Researcher: How does a binder grip a patch of small, water-avoiding side chains bordered by arginines and exposed backbone? That is the problem at this site on an NTP pyrophosphohydrolase from Cryobacterium.

The target sequence is: MTQLVSAVAAAALGVRPRQVSVNLADAEGRLDLTVRVPLRVLPPEWAAAADAGDEPNDPARTEPAQRQIRSRVAELSGSEIGRVTVRLTQARIHLPGRTP

The starting minibinder, 77 residues long, is: MSLSEMIKDGKRELRRYAKYMSPSARRNFEDTLDFLEEYLRENGDADSPEARAIKIVMGEFMQKLLAEAKAKEAAAN

The predicted pose of the binder on its target:
Amino acid sequence: MTQLVSAVAAAALGVRPRQVSVNLADAEGRLDLTVRVPLRVLPPEWAAAADAGDEPNDPARTEPAQRQIRSRVAELSGSEIGRVTVRLTQARIHLPGRTP
Amino acid sequence: MSLSEMIKDGKRELRRYAKYMSPSARRNFEDTLDFLEEYLRENGDADSPEARAIKIVMGEFMQKLLAEAKAKEAAAN
Repeated sequence: MTQLVSAVAAAALGVRPRQVSVNLADAEGRLDLTVRVPLRVLPPEWAAAADAGDEPNDPARTEPAQRQIRSRVAELSGSEIGRVTVRLTQARIHLPGRTP
Repeated sequence: MSLSEMIKDGKRELRRYAKYMSPSARRNFEDTLDFLEEYLRENGDADSPEARAIKIVMGEFMQKLLAEAKAKEAAAN
């Protein structure tokens, strides 16, 4: 299930599957999804918007991706999907030597 | 199409179109192939609902990544 969610999120956000971190939680027979993606790896259209403000996780920015992921995962898995949260993580992006 | 065949076809398409792909599109395509190979190793080439779903999503993603490159190749001919 996490592999399917990773695949869906990667396709929806235009990022690599291994850049996606997925957490699943059972919520009263529904599956809640938390999808975490580093801000720095997003495509230019996302990265430009992220650079424009101090609120990378503005709901207006993340809500379309959350709807897309929810719809696609529910369709493909047949599972009852509850809450989908997309978190654009601001890792220590000021440290360029962190990634080889 | 089996997952094994899908991976083989994907590698062939990457080899053909890599020079027309942006660096980011190529990296995403390569990582998608790695993801599919890892899935194959962990789950085998079984025909399960999850495997079918992953093939659909990753197949669509790979074709989107190739779309611009295929257009560039056609224009170059």

Modeller: Every structure and outcome here is computed, with no binding measurements behind it. Each candidate is built from and compared with the reference, the best design so far.

Researcher: Thr32, in the binder's second helix, only grazes target Pro17. In which direction does Thr32 to Val push binding?

Modeller: Upward, in the prediction, so this becomes the reference. Val32 rests against Pro17. Exchanging a hydroxyl for a methyl probably suits that nonpolar ring while adding little bulk.

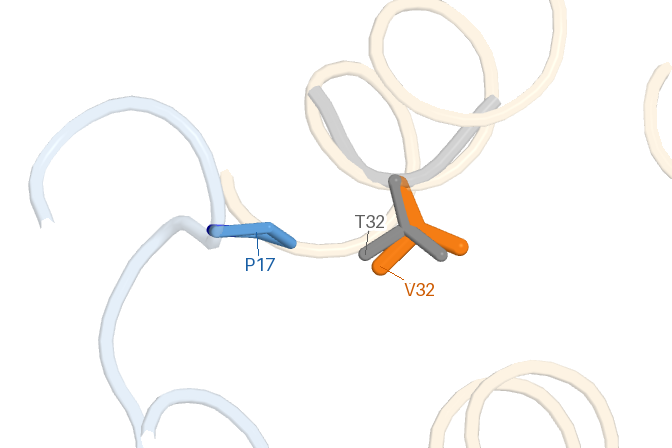
Thr32 to Val beside target Pro17, with the old side chain gray, the new one orange and the target's residues blue. Each close-up shows one of several predicted models, with close polar atoms joined by dashes; only those that persist from model to model count as bonds in the text.

Researcher: Binder Arg41 has no lasting target contact. Assume Arg41 to Lys is introduced. Is binding predicted to drop?

Modeller: No, it is predicted to stay about level, and the reference stands. Lysine also stays off the target, although binder Glu38 gains a salt bridge to target Arg18.

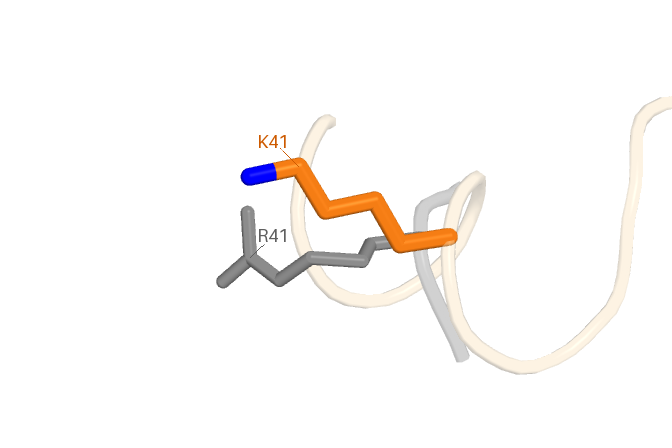
Arg41 to Lys, with no target residue near enough to draw.

Researcher: Binder Asn28 hydrogen-bonds to the target's Gly14 backbone and Glu42 to its Gln3, while Ile54 touches its Gln3 and Leu4. Is binding enhanced by combining Asn28 to Tyr, Glu42 to Tyr and Ile54 to Val?

Modeller: No, predicted binding is diminished. Tyr28 keeps the bond and adds target Val15 and Arg16, but Tyr42 and Val54 lose Gln3, and binder Asp31 shifts toward Arg16, losing its bond to target Arg18's backbone. No single substitution can be blamed.

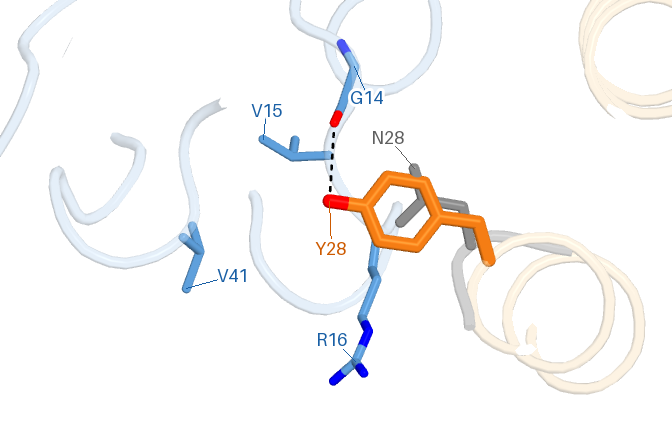
Asn28 to Tyr near target Gly14, Val15 and Arg16.

Researcher: Binder Phe35 touches the target's Gln3, Ala7 and Pro17, Ala53 its Leu4 and Leu76, and Val57 its Ala7, Val8 and Leu76. Do Phe35 to Glu, Ala53 to Trp and Val57 to Met together favour or disfavour binding?

Modeller: They strongly disfavour predicted binding, and no reliable complex emerges. Burying a charge and crowding the binder's third helix are both plausible causes.

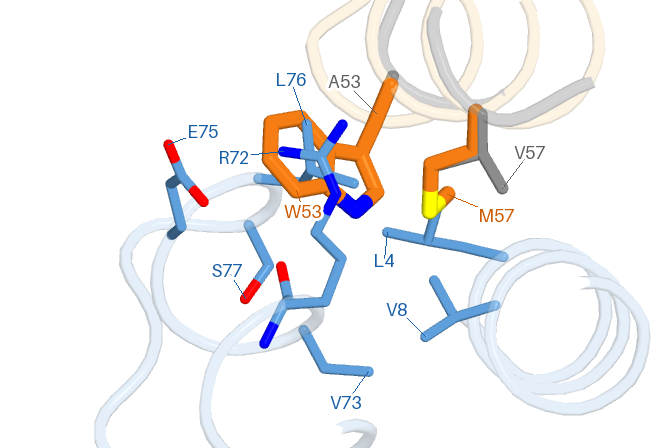
Val57 to Met and Ala53 to Trp, laid onto the earlier pose near target Leu4, Val8 and Leu76.

Researcher: Binder Val32 lies against target Pro17. How does Val32 to Met compare with the reference?

Modeller: It is predicted to underperform by far. Met32 makes no stable contact, and binder Asn28 and Asp31 lose their hydrogen bonds to the target backbone. The longer chain probably fits poorly beside this loop.

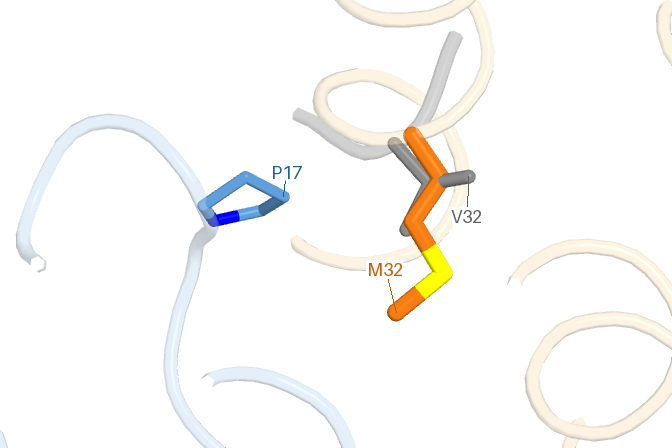
Val32 to Met beside target Pro17.

Researcher: Binder Asp31 touches target Arg16, Pro17 and Arg18, with both a salt bridge and a backbone hydrogen bond to Arg18. Which way does Asp31 to Asn push binding?

Modeller: Downward, as modelled. Asn31 touches only Arg16, and binder Asp34 also loses its bridge to Arg18, though binder Glu38 gains one. Since the shape hardly changes, the charge probably anchors this region.

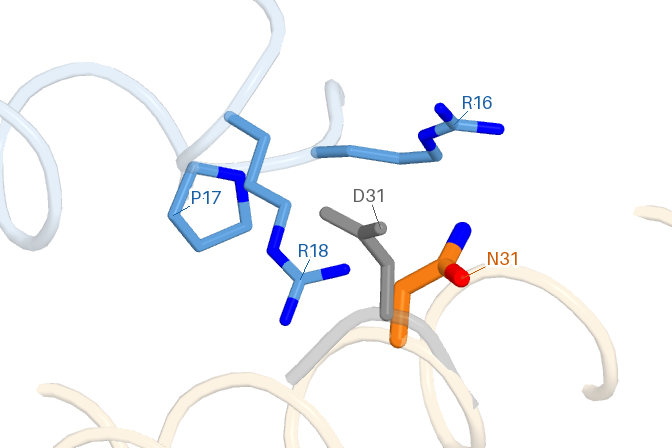
Asp31 to Asn beside target Arg16, Pro17 and Arg18.

Researcher: Binder Arg27 lies against the target's like-charged Arg16, Asn43 brushes its Gln3, and Val57 meets its nonpolar patch. With Arg27 to Asn, Asn43 to Ile and Val57 to Leu, is binding predicted to drop?

Modeller: Yes, it is predicted to drop sharply. The binder's placement becomes uncertain, so contacts cannot reveal which substitution is responsible.

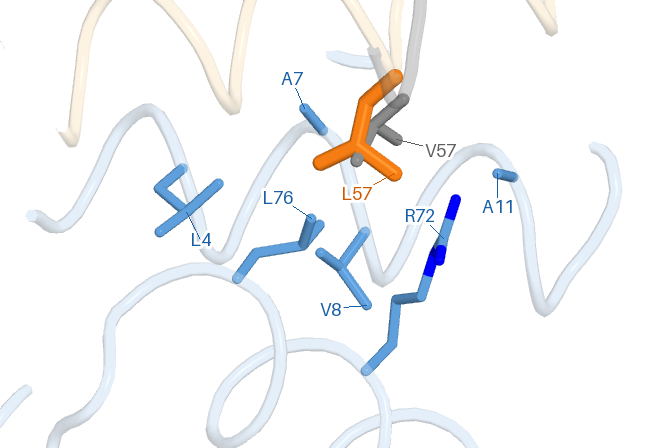
Val57 to Leu among target Ala7, Val8 and Leu76.

Researcher: Binder Asn28 bonds to the backbone of target Gly14. Is binding enhanced by Asn28 to Met?

Modeller: Yes, predicted binding is enhanced, making this the reference. Met28 gives up the bond but lies along target Gly14, Val15 and Arg16, while binder Phe61 loses touch with Gly14. The broader packing may outweigh those losses.

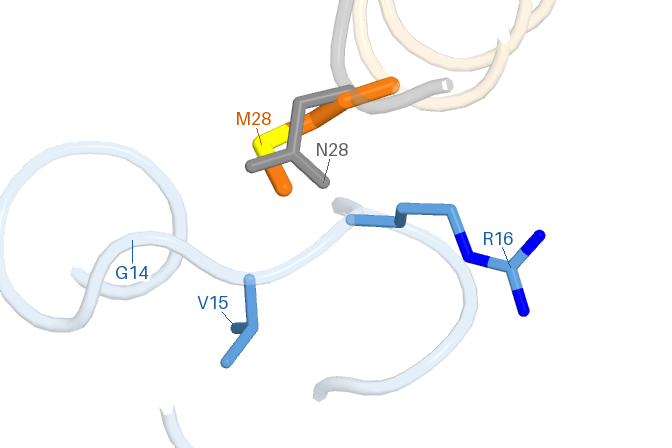
Asn28 to Met beside target Gly14, Val15 and Arg16.

Researcher: Binder Met28 covers that loop, Val57 touches target Ala7 and Val8, and binder Met58 also touches Ala7. Comment on combining Met28 to Ser, Val57 to Ala and Met58 to Leu.

Modeller: That heavily disfavours computed binding, leaving no dependable arrangement. Smaller side chains at 28 and 57 may remove needed packing, but the effects cannot be separated.

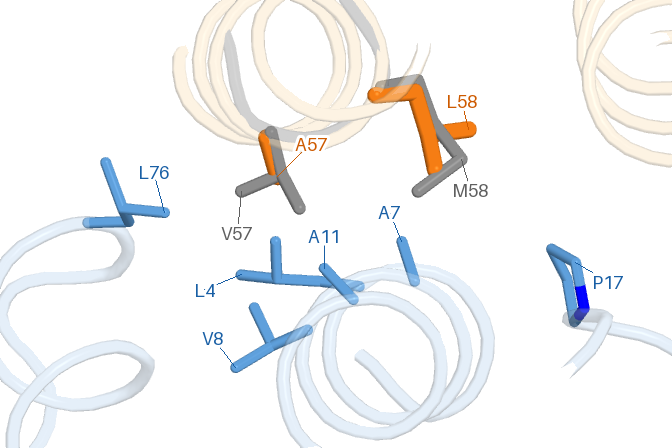
Val57 to Ala and Met58 to Leu near target Ala7 and Val8.

Researcher: Binder Lys55 makes no persistent target contact. Evaluate Lys55 to Met.

Modeller: It probably matches the reference in predicted binding and is not kept. Met55 does not engage the target either, which may explain the indifference.

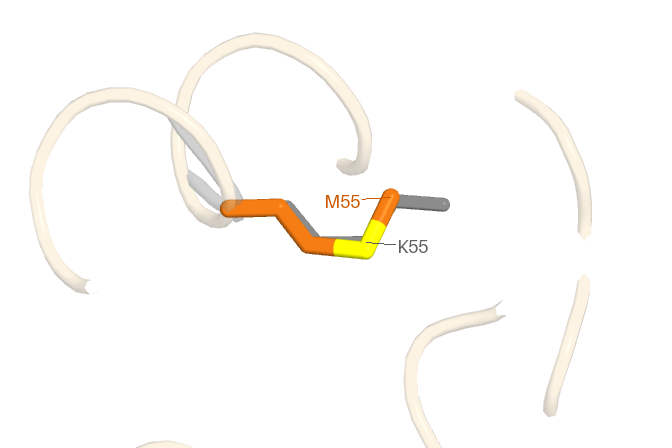
Lys55 to Met, with no target residue close enough to show.

Researcher: Binder Val32 touches the target's Pro17, Glu50 bonds to its Met1 backbone, and Glu60 pairs with its Arg72. Where do Val32 to Thr, Glu50 to Lys and Glu60 to Asn push binding?

Modeller: Far downward in the prediction, with no trustworthy placement. Threonine has already fared worse than valine here, and removing acids near a positively charged target may add to the cost.

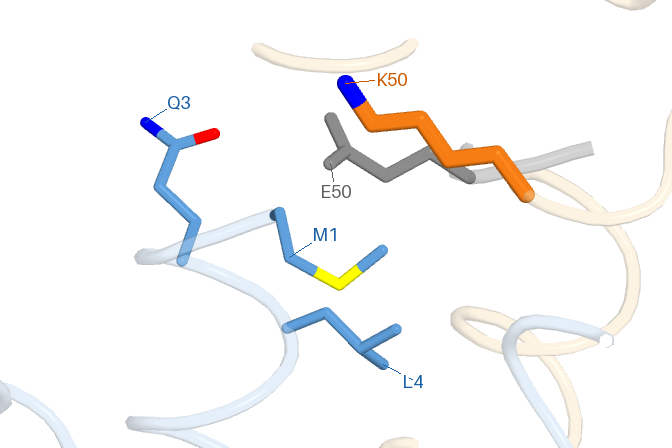
Glu50 to Lys near target Met1, Gln3 and Leu4.

Researcher: Binder Val57 sits against target Ala7 and Val8. Assuming Val57 to Tyr alone, is binding expected to fall?

Modeller: Yes, it is expected to fall steeply, and no convincing complex forms. The space against the target helix is probably too tight for an aromatic ring.

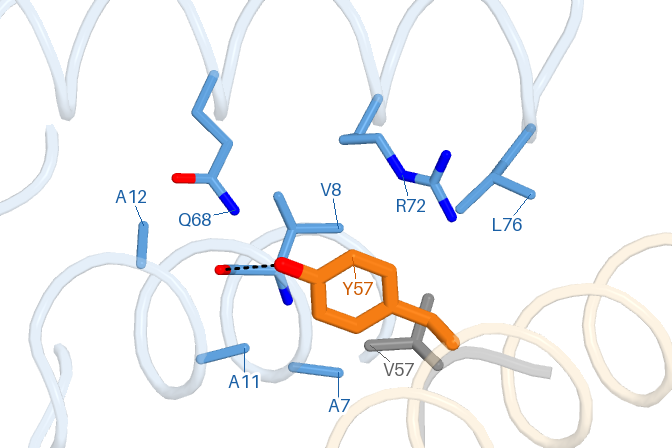
Val57 to Tyr among target Ala7, Val8, Ala11 and Leu76.

Researcher: Binder Met28 lies along the target loop, Lys55 is free, and Phe61 touches target Ala10 and Ala11. Is binding enhanced by Met28 to Asn, Lys55 to Met and Phe61 to Tyr?

Modeller: Yes, modelled binding is enhanced, and all three enter the reference. Asn28 regains its bond to target Gly14. Tyr61 keeps both alanines, reaches Gly14 and hydrogen-bonds to target Val15's backbone. Binder Asp34 and Phe35 also settle against target Arg18. The new hydroxyl offers a plausible explanation, but this candidate does not isolate it.

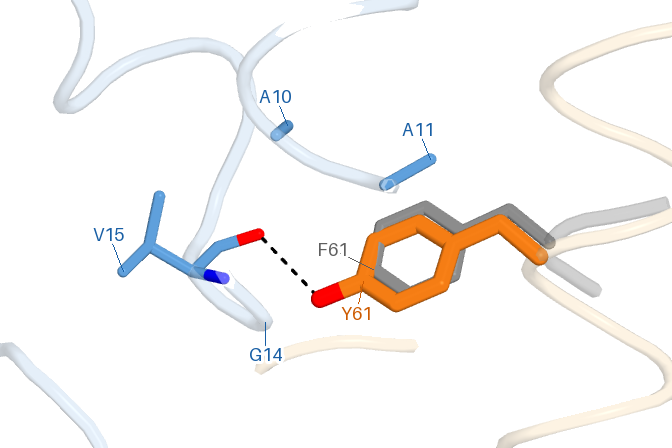
Phe61 to Tyr beside target Ala10, Ala11, Gly14 and Val15.

Researcher: Binder Asp31 holds the target's Arg16 through Arg18, Val32 touches its Pro17, and Glu42 bonds to its Gln3. Do Asp31 to Tyr, Val32 to Tyr and Glu42 to Arg favour binding?

Modeller: They greatly disfavour it in the prediction, leaving the binding geometry unresolved. Lost negative charge and crowding by adjacent rings could both contribute.

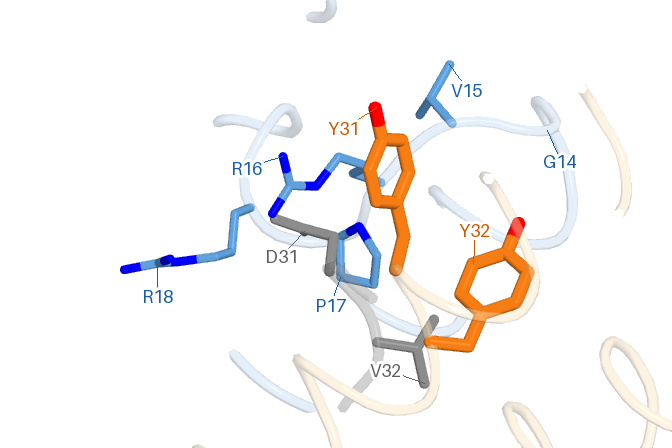
Asp31 to Tyr and Val32 to Tyr near target Arg16, Pro17 and Arg18.

Researcher: Evaluate Asp31 to Ile alone, replacing that partner of target Arg18.

Modeller: It is predicted to fall far below the reference, with no reliable pose. Isoleucine's side chain offers neither charge nor hydrogen bonding. Together with the asparagine result, this suggests the position needs its carboxylate.

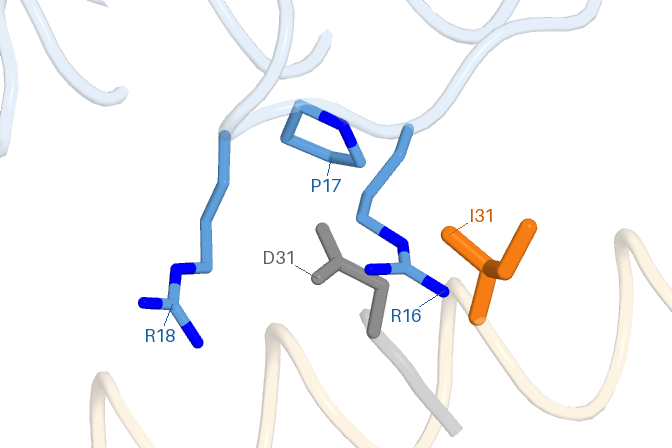
Asp31 to Ile beside target Arg16, Pro17 and Arg18.

Researcher: Binder Val32 touches the target's Pro17, Tyr61 bonds to its Val15, and binder Met55 is free. Which way do Val32 to Ile, Met55 to Lys and Tyr61 to Phe push binding?

Modeller: Downward, as computed. Ile32 and Phe61 preserve the packing partners, but the Val15 bond disappears. That fits a useful hydroxyl, although isoleucine's extra bulk could also matter.

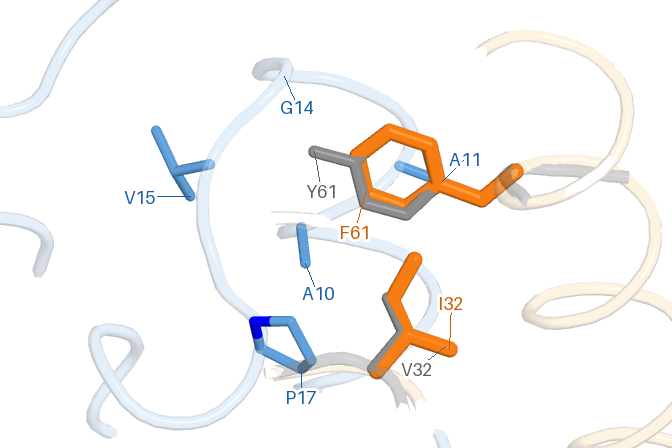
Tyr61 to Phe and Val32 to Ile near target Ala11, Val15 and Pro17.

Researcher: Binder Glu50 bonds to the target's Met1, Ala53 touches its Leu4 and Leu76, and Val57 its Ala7 and Val8. With Glu50 to Arg, Ala53 to Ile and Val57 to Ile, is binding predicted to drop?

Modeller: Yes, the predicted drop is large, and the binder has no well-defined placement. Charge reversal or added bulk may be responsible.

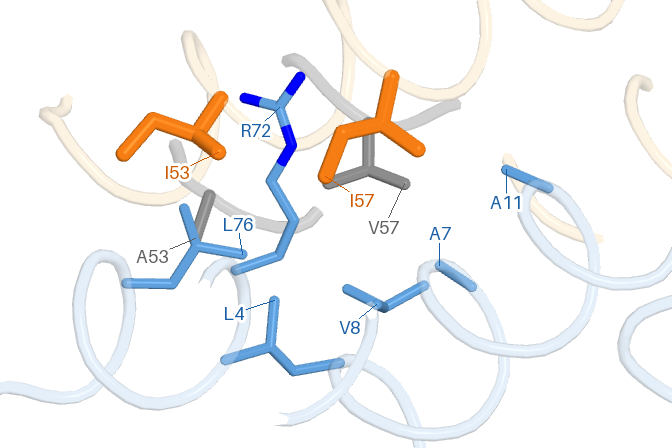
Val57 to Ile and Ala53 to Ile near target Leu4, Val8 and Leu76.

Researcher: Is binding enhanced by Ala53 to Ile alone, where alanine meets target Leu4 and Leu76?

Modeller: No, predicted binding is greatly diminished. Ile53 touches both leucines, and binder Glu50 gains contact with Leu4, so the contacts do not explain the loss. Perhaps alanine lets the helices sit closer.

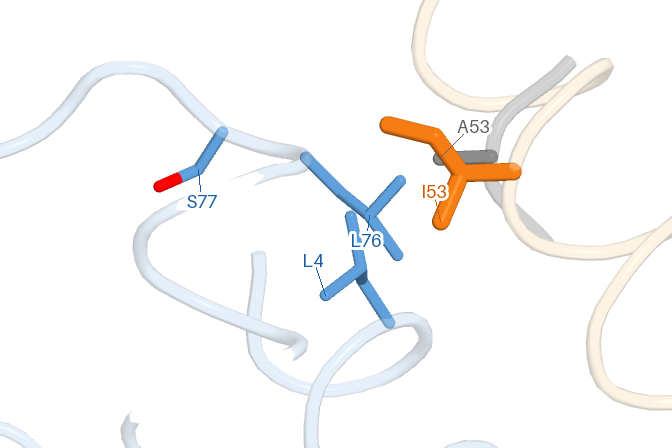
Ala53 to Ile beside target Leu4, Leu76 and Ser77.

Researcher: Which design is best overall?

Modeller: The one carrying Thr32 to Val, Lys55 to Met and Phe61 to Tyr, with Asn28 restored. It is predicted to bind far better than the start, through a confidently modelled interface.

Its sequence is: MSLSEMIKDGKRELRRYAKYMSPSARRNFEDVLDFLEEYLRENGDADSPEARAIMIVMGEYMQKLLAEAKAKEAAAN

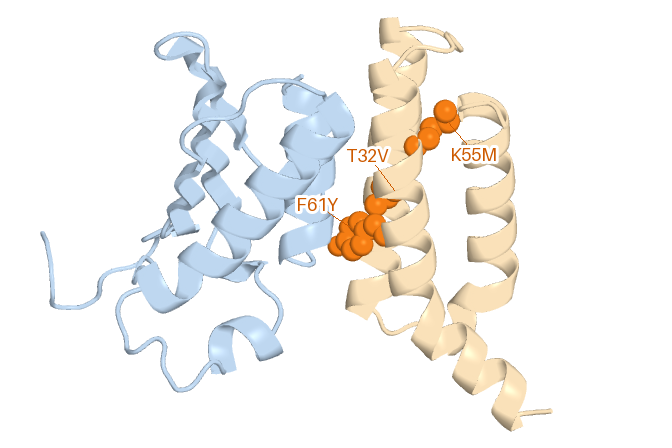
The final complex, with the target pale blue, the binder pale orange and side chains that differ from the start as orange spheres.

Researcher: What does this target want from a binder?

Modeller: On the binder's second helix, the predictions favour Asp31 facing target Arg18, supported by binder Asp34, and a compact, nonpolar Val32 against target Pro17. Binder Phe35 spans the neighbouring surface, and position 28 can either pack, as methionine, or bond to backbone, as asparagine.

On the third helix, they favour small Ala53 and Val57 against the nonpolar patch. The best design also has Tyr61 reaching the target's loop backbone and glutamates at 42, 50 and 60 making polar contacts, though none of these is tested alone. Binder positions 41 and 55 appear tolerant. The predictions argue most clearly against removing the charge at 31 or adding bulk at 32, 53 or 57.